# Minibinder mutations against a bacterial carrier domain-containing protein

The target is a bacterial carrier domain-containing protein: MNLYDEIAAILQDILDIEGRDITPESYLIRELGAESIDLIELAVALNGRFGVEINDDDIFLKTLRMDMKEAHQQGVEAATFLAVRFPYLGRERLRGIVADIPGGPTLKVRDIVAYLNWQIEKNRGA

The starting minibinder is: QAKKRKRSRRERRYRKMSKKGKIIFKIRADIIYKKFKKKGLGEFFRKRAEKFEDNDDFYYFFFF

All structures and changes in binding described here are computed predictions, not measurements.

Design 1. Predicted result for R13Y+R28H+F36V: a large setback from the starting design. Binder R28 originally forms salt bridges with target E35 and D38 and lies against I37, while binder F36 covers target E41, V44 and A45. Binder R13 has no stable partner. The mutant cannot be placed reliably on the target. Losing arginine's charge and phenylalanine's broad surface probably undermines helix 1's grip, though the effects cannot be separated. The starting design remains the incumbent, the best so far.

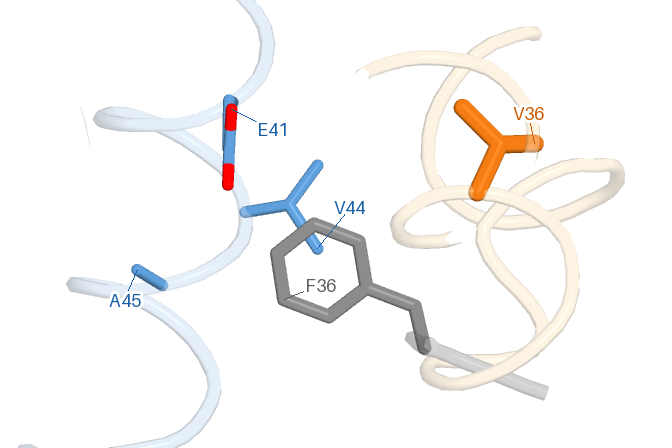
F36V laid onto the earlier pose, with the old side chain gray, the new one orange, and target E41, V44 and A45 blue. Here and below, any dashes link polar atoms that lie close in one sampled model; some don't hold up in repeat predictions, and the text doesn't count them.

Design 2. With F25L+F45M, predicted affinity falls sharply. In the incumbent, binder F25 on helix 1 rests on target I37, and binder F45 on helix 2 meets target I40 and V44. Both replacements are hydrophobic, yet no dependable binding arrangement emerges. This suggests that at least one position needs the size or flat shape of the ring.

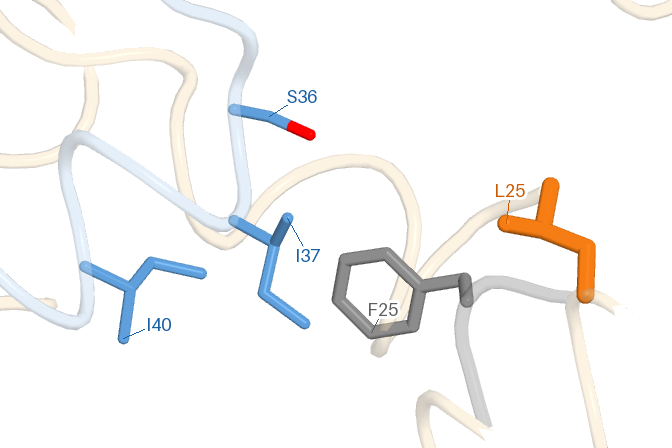
F25L laid onto the earlier pose, beside target S36, I37 and I40.

Design 3. The complex with the binder bearing R28Q+R48V is predicted to be much looser than the incumbent's. Binder R48, on helix 2, normally runs along target I40 and A43, hydrogen-bonds to the I54 backbone and pairs with D56. Valine can make neither polar interaction, and glutamine at binder position 28 has no charge to offer target E35 and D38. The mutant finds no convincing pose, plausibly because these acidic sites lose their partners.

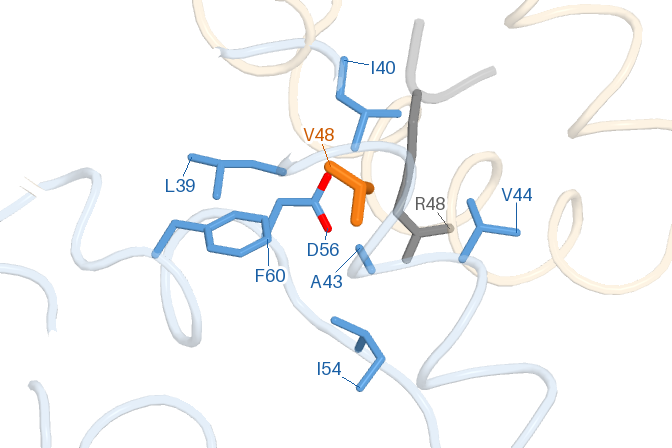
R48V laid onto the earlier pose, with target residues including I40, A43, I54 and D56.

Design 4. Given R13M+F62A, binding is expected to be greatly diminished. Both positions lie in binder loops: R13 makes no lasting contact, whereas F62 sits against target I29 and P105. The mutant's placement is uncertain. Removing the ring from that nonpolar patch is the more obvious explanation, but a role for R13 cannot be excluded.

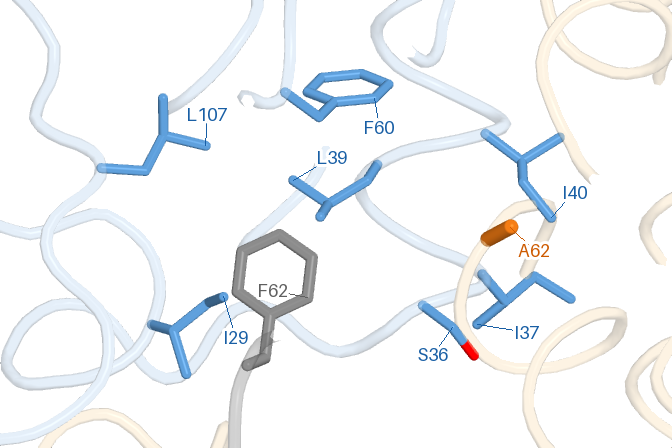
F62A laid onto the earlier pose, with target residues including I29, S36 and L39.

Design 5. As a variant of the incumbent, F44D+F52Y is a stronger predicted binder. On helix 2, binder F44 gives up packing against target V44, and the new aspartate hydrogen-bonds to target N47. Binder F52 touches target S36 and I40; in the shifted pose, the tyrosine keeps I40 and both packs against and hydrogen-bonds to target D56 and K62. Polar groups seem to suit the rim of the hydrophobic patch, though neither mutation is tested alone. Both are carried forward.

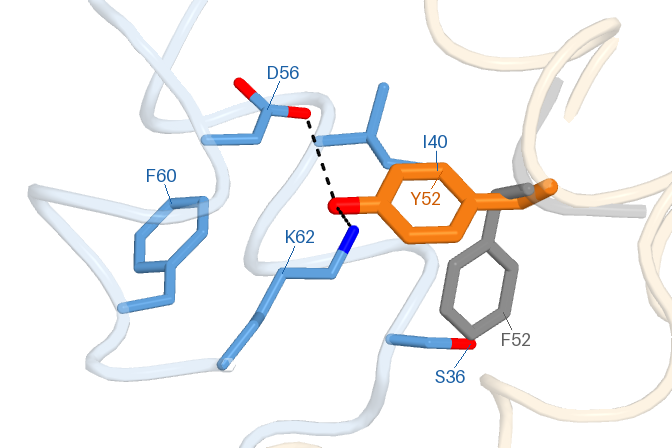
F52Y with target S36, I40, D56, F60 and K62.

Design 6. Predicted result for A49V+F58P: an improvement. Binder A49, on helix 2, only grazes target I40, while the larger valine packs against it and may fill a gap. Binder loop position 58 has no regular partner in the incumbent and gains none as proline, so any effect there is probably indirect. The pose moves again, and binder Y52 stops packing against target D56 and K62. Both mutations join the incumbent.

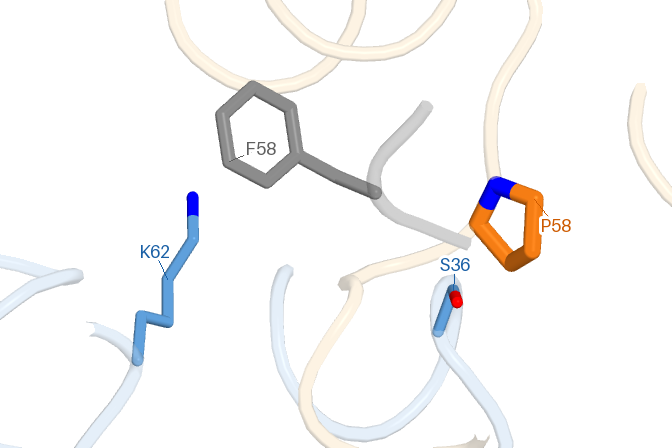
F58P with target S36 and K62.

Design 7. With R48H+F61M, modelled affinity drops steeply. Binder H48 touches target I40 and V44, but lacks the arginine's contact with target A43 and its hydrogen bond to the I54 backbone. The salt bridge to target D56 becomes an ordinary hydrogen bond. Binder loop position 61 contacts target L39 before and after, so the shorter, mostly neutral histidine is the likelier cause.

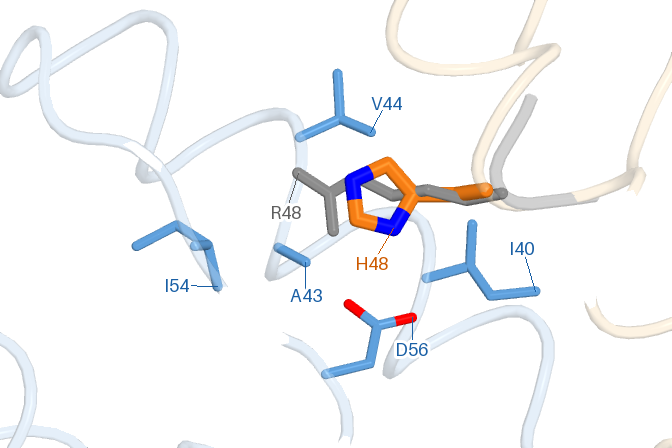
R48H with target I40, A43, V44, I54 and D56.

Design 8. The complex with the binder bearing R5K+R7E+R10E is predicted to be about as tight as the incumbent's. These residues of the binder's N-terminal loop make no persistent target contact in either form, which may be why even charge reversal is tolerated. Elsewhere, binder R48 gains packing against target I54 and binder K51 pairs with target D57, without a net benefit. The mutations are not kept.

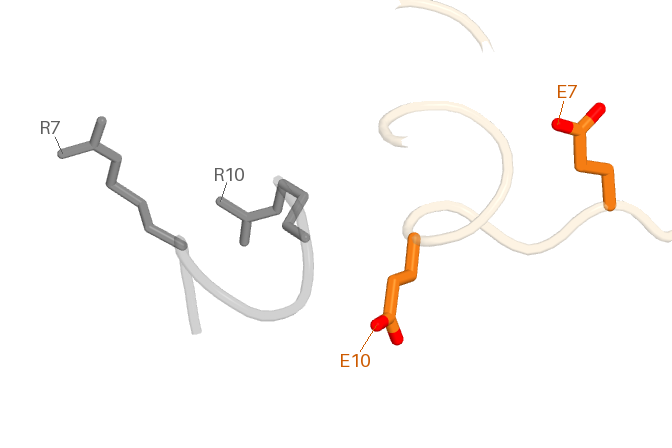
R7E and R10E, with the old binder laid onto the new pose and no target residue near enough to draw.

Design 9. Given F45L+F61L, binding is expected to be diminished. Binder F45 now spans target I37, I40 and V44, whereas leucine reaches only V44. Leucine at binder position 61 also lets go of target L39. New contacts, a salt bridge from binder K35 to target D13 and packing of binder F63 against target I29, apparently do not make up for the lost hydrophobic coverage.

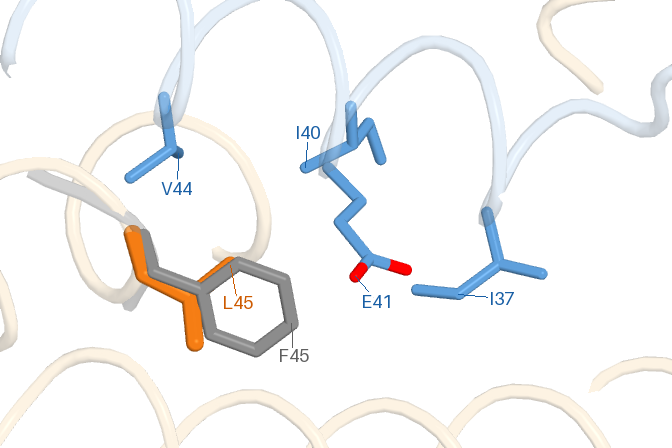
F45L with target I37, I40, E41 and V44.

Design 10. As a variant of the incumbent, F45L+Y52P is a far weaker predicted binder. It removes the binder ring that covers target I37, I40 and V44, along with the tyrosine now lying against target S36 and I40. No trustworthy pose results. Proline lacks a backbone NH and may also distort helix 2, which could explain why the loss exceeds that of design 9, with the same F45L.

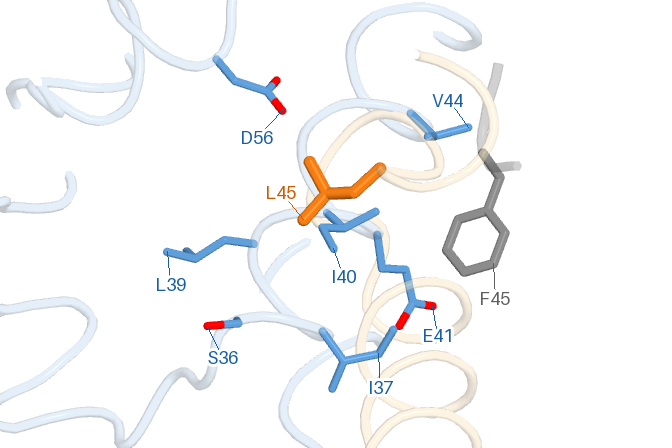
F45L laid onto the earlier pose, with target residues including I37, I40 and V44.

Design 11. Predicted result for K6Y+R9M+E11P: an improvement. None of the original binder loop residues holds the target, and of the replacements only P11 brushes it, at target I29 and S36. The binder repositions, and its K51 forms a salt bridge with target D57. That pairing also appears in the neutral design 8, so the contacts do not clearly explain the gain. All three mutations are carried forward.

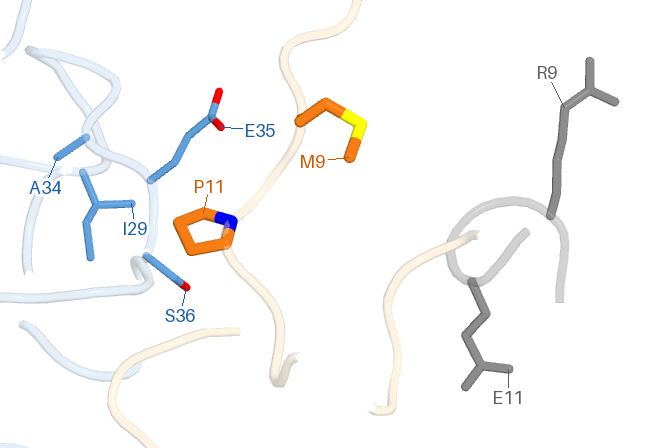
R9M and E11P near target I29, A34, E35 and S36, with the old binder laid onto the new pose.

Design 12. With R12E+Y59L+F63M, predicted affinity declines. In the incumbent's loops, R12 makes a backbone hydrogen bond with target S36, and binder Y59 leans on target M66 while hydrogen-bonding to K69. These contacts vanish as the pose changes. Binder position 63, previously free, gains only a glancing contact with target R65. Leucine has neither tyrosine's ring nor its hydroxyl, and the lost loop contacts plausibly account for the decline.

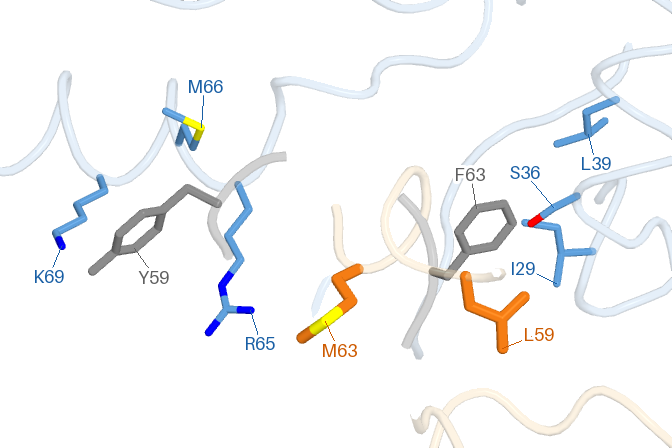
Y59L and F63M with target residues including R65, M66 and K69.

Design 13. The complex with the binder bearing R48H+F62R+F63L is predicted to be much looser than the incumbent's. Binder H48 again touches target I40 and V44 and hydrogen-bonds to D56, giving up the salt bridge and the I54 backbone bond. Binder position 62 still skims target P105, and binder L63 gains a backbone hydrogen bond with target R65. In the altered pose, binder Y52 loses a hydrogen bond to target S36. The resemblance to design 7 points to R48H, without isolating it.

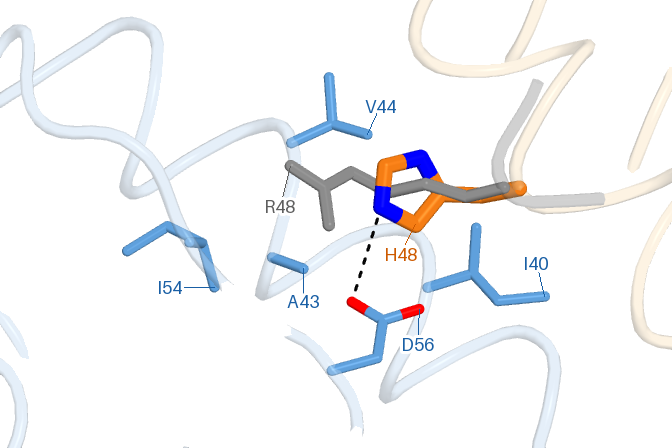
R48H beside target I40, A43, V44, I54 and D56.

Design 14. Given F45Y+F62K, weaker binding is expected. Binder Y45 keeps target I40 and V44 but loses I37, perhaps because a hydroxyl fits poorly on this nonpolar surface. Binder position 62 trades its faint contact with target P105 for a backbone hydrogen bond with target R65. The binder also shifts, breaking the salt bridge from its K51 to target D57 and the hydrogen bond from its Y52 to target S36.

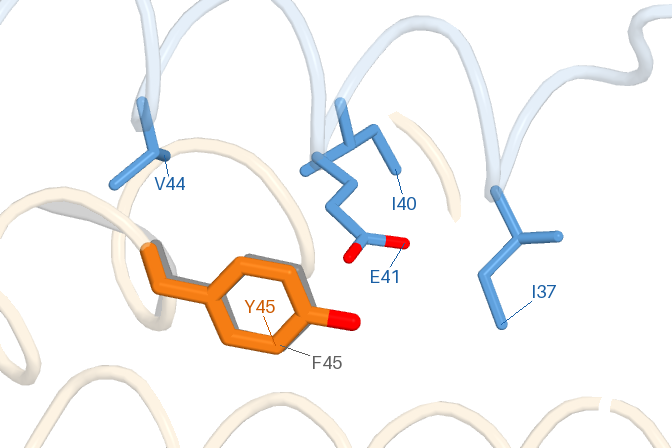
F45Y with target I37, I40, E41 and V44.

Design 15. As a variant of the incumbent, I32V+F36E+Y60F is a much weaker predicted binder. On helix 1, the smaller V32 keeps target E41 but no longer reaches I37. Binder E36 retains packing only against target V44 and puts a negative charge beside target E41, a likely source of repulsion. Binder loop position 60 extends its contact from target K62 to target F60 and L61 as well, but the pose moves and binder K51 parts from target D57.

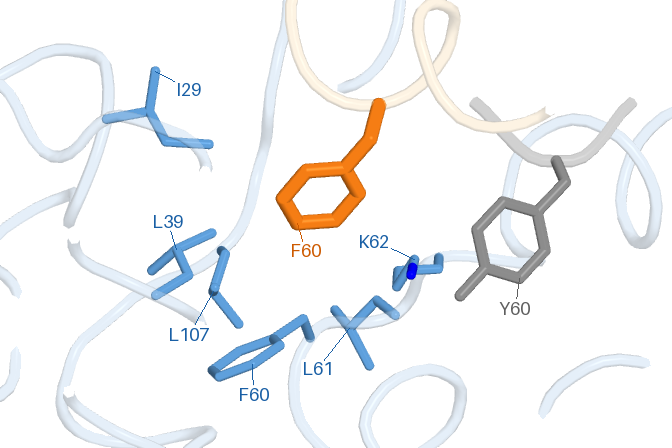
Binder Y60F near target residues including F60, L61 and K62, with the old binder laid onto the new pose.

Design 16. Predicted result for R28K+A29L: a large setback. Binder K28 keeps contact with target I37 and the salt bridge to D38, but misses E35, which arginine's broader charged group also reaches. Beside it on helix 1, L29 presses against target I37, which alanine hardly meets. The pose changes and binder F45 loses that same target residue. Crowding by leucine, reduced charge pairing, or both could be responsible.

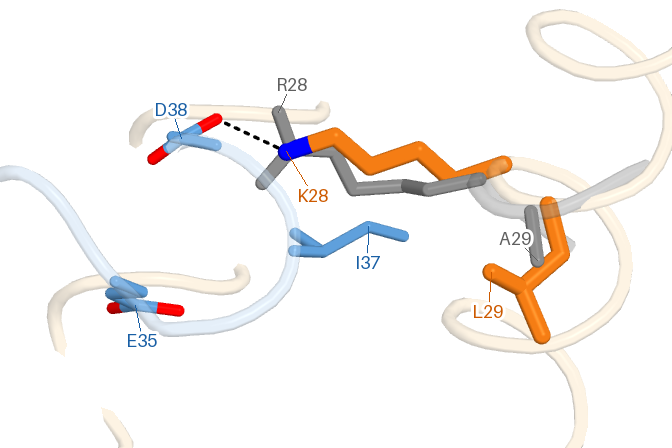
R28K and A29L with target E35, I37 and D38.

The best design overall is design 11, which carries K6Y+R9M+E11P+F44D+A49V+F52Y+F58P. It is predicted to bind far better than the starting design, and its interface is modelled with confidence.

Its sequence is: QAKKRYRSMRPRRYRKMSKKGKIIFKIRADIIYKKFKKKGLGEDFRKRVEKYEDNDDPYYFFFF

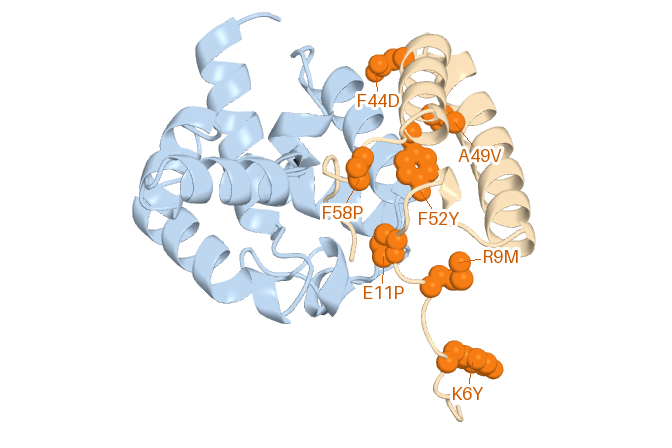
The whole final complex, with the target pale blue, the binder pale orange, and side chains that differ from the start as orange spheres.

The predictions favor a binder that covers the target's hydrophobic stripe of I37, I40 and V44 and pairs with the acidic residues around it. Binder F25, I32 and F36 on helix 1 and L41, F45, V49 and Y52 on helix 2 supply the packing. Phenylalanine appears best suited to the central position 45, while tyrosine suits position 52 at the edge, where it can hydrogen-bond to target S36. Arginine is favored at binder position 28, facing target E35 and D38, and at position 48, facing target D56 and the I54 backbone. Binder K35 and K51 add salt bridges to target E41 and D57. In the loops, binder R12, Y59, Y60 and F64 extend the interface to target S36, M66 and K69, K62, and R65, respectively.

The predictions disfavor shrinking the aromatic residues over the stripe, replacing R28 or R48 with shorter side chains, placing an acid next to target E41, and putting proline at binder position 52. The binder's loop positions 5 to 11 appear the most open to change. Every mutation is tested in combination, so each single-position preference remains an inference.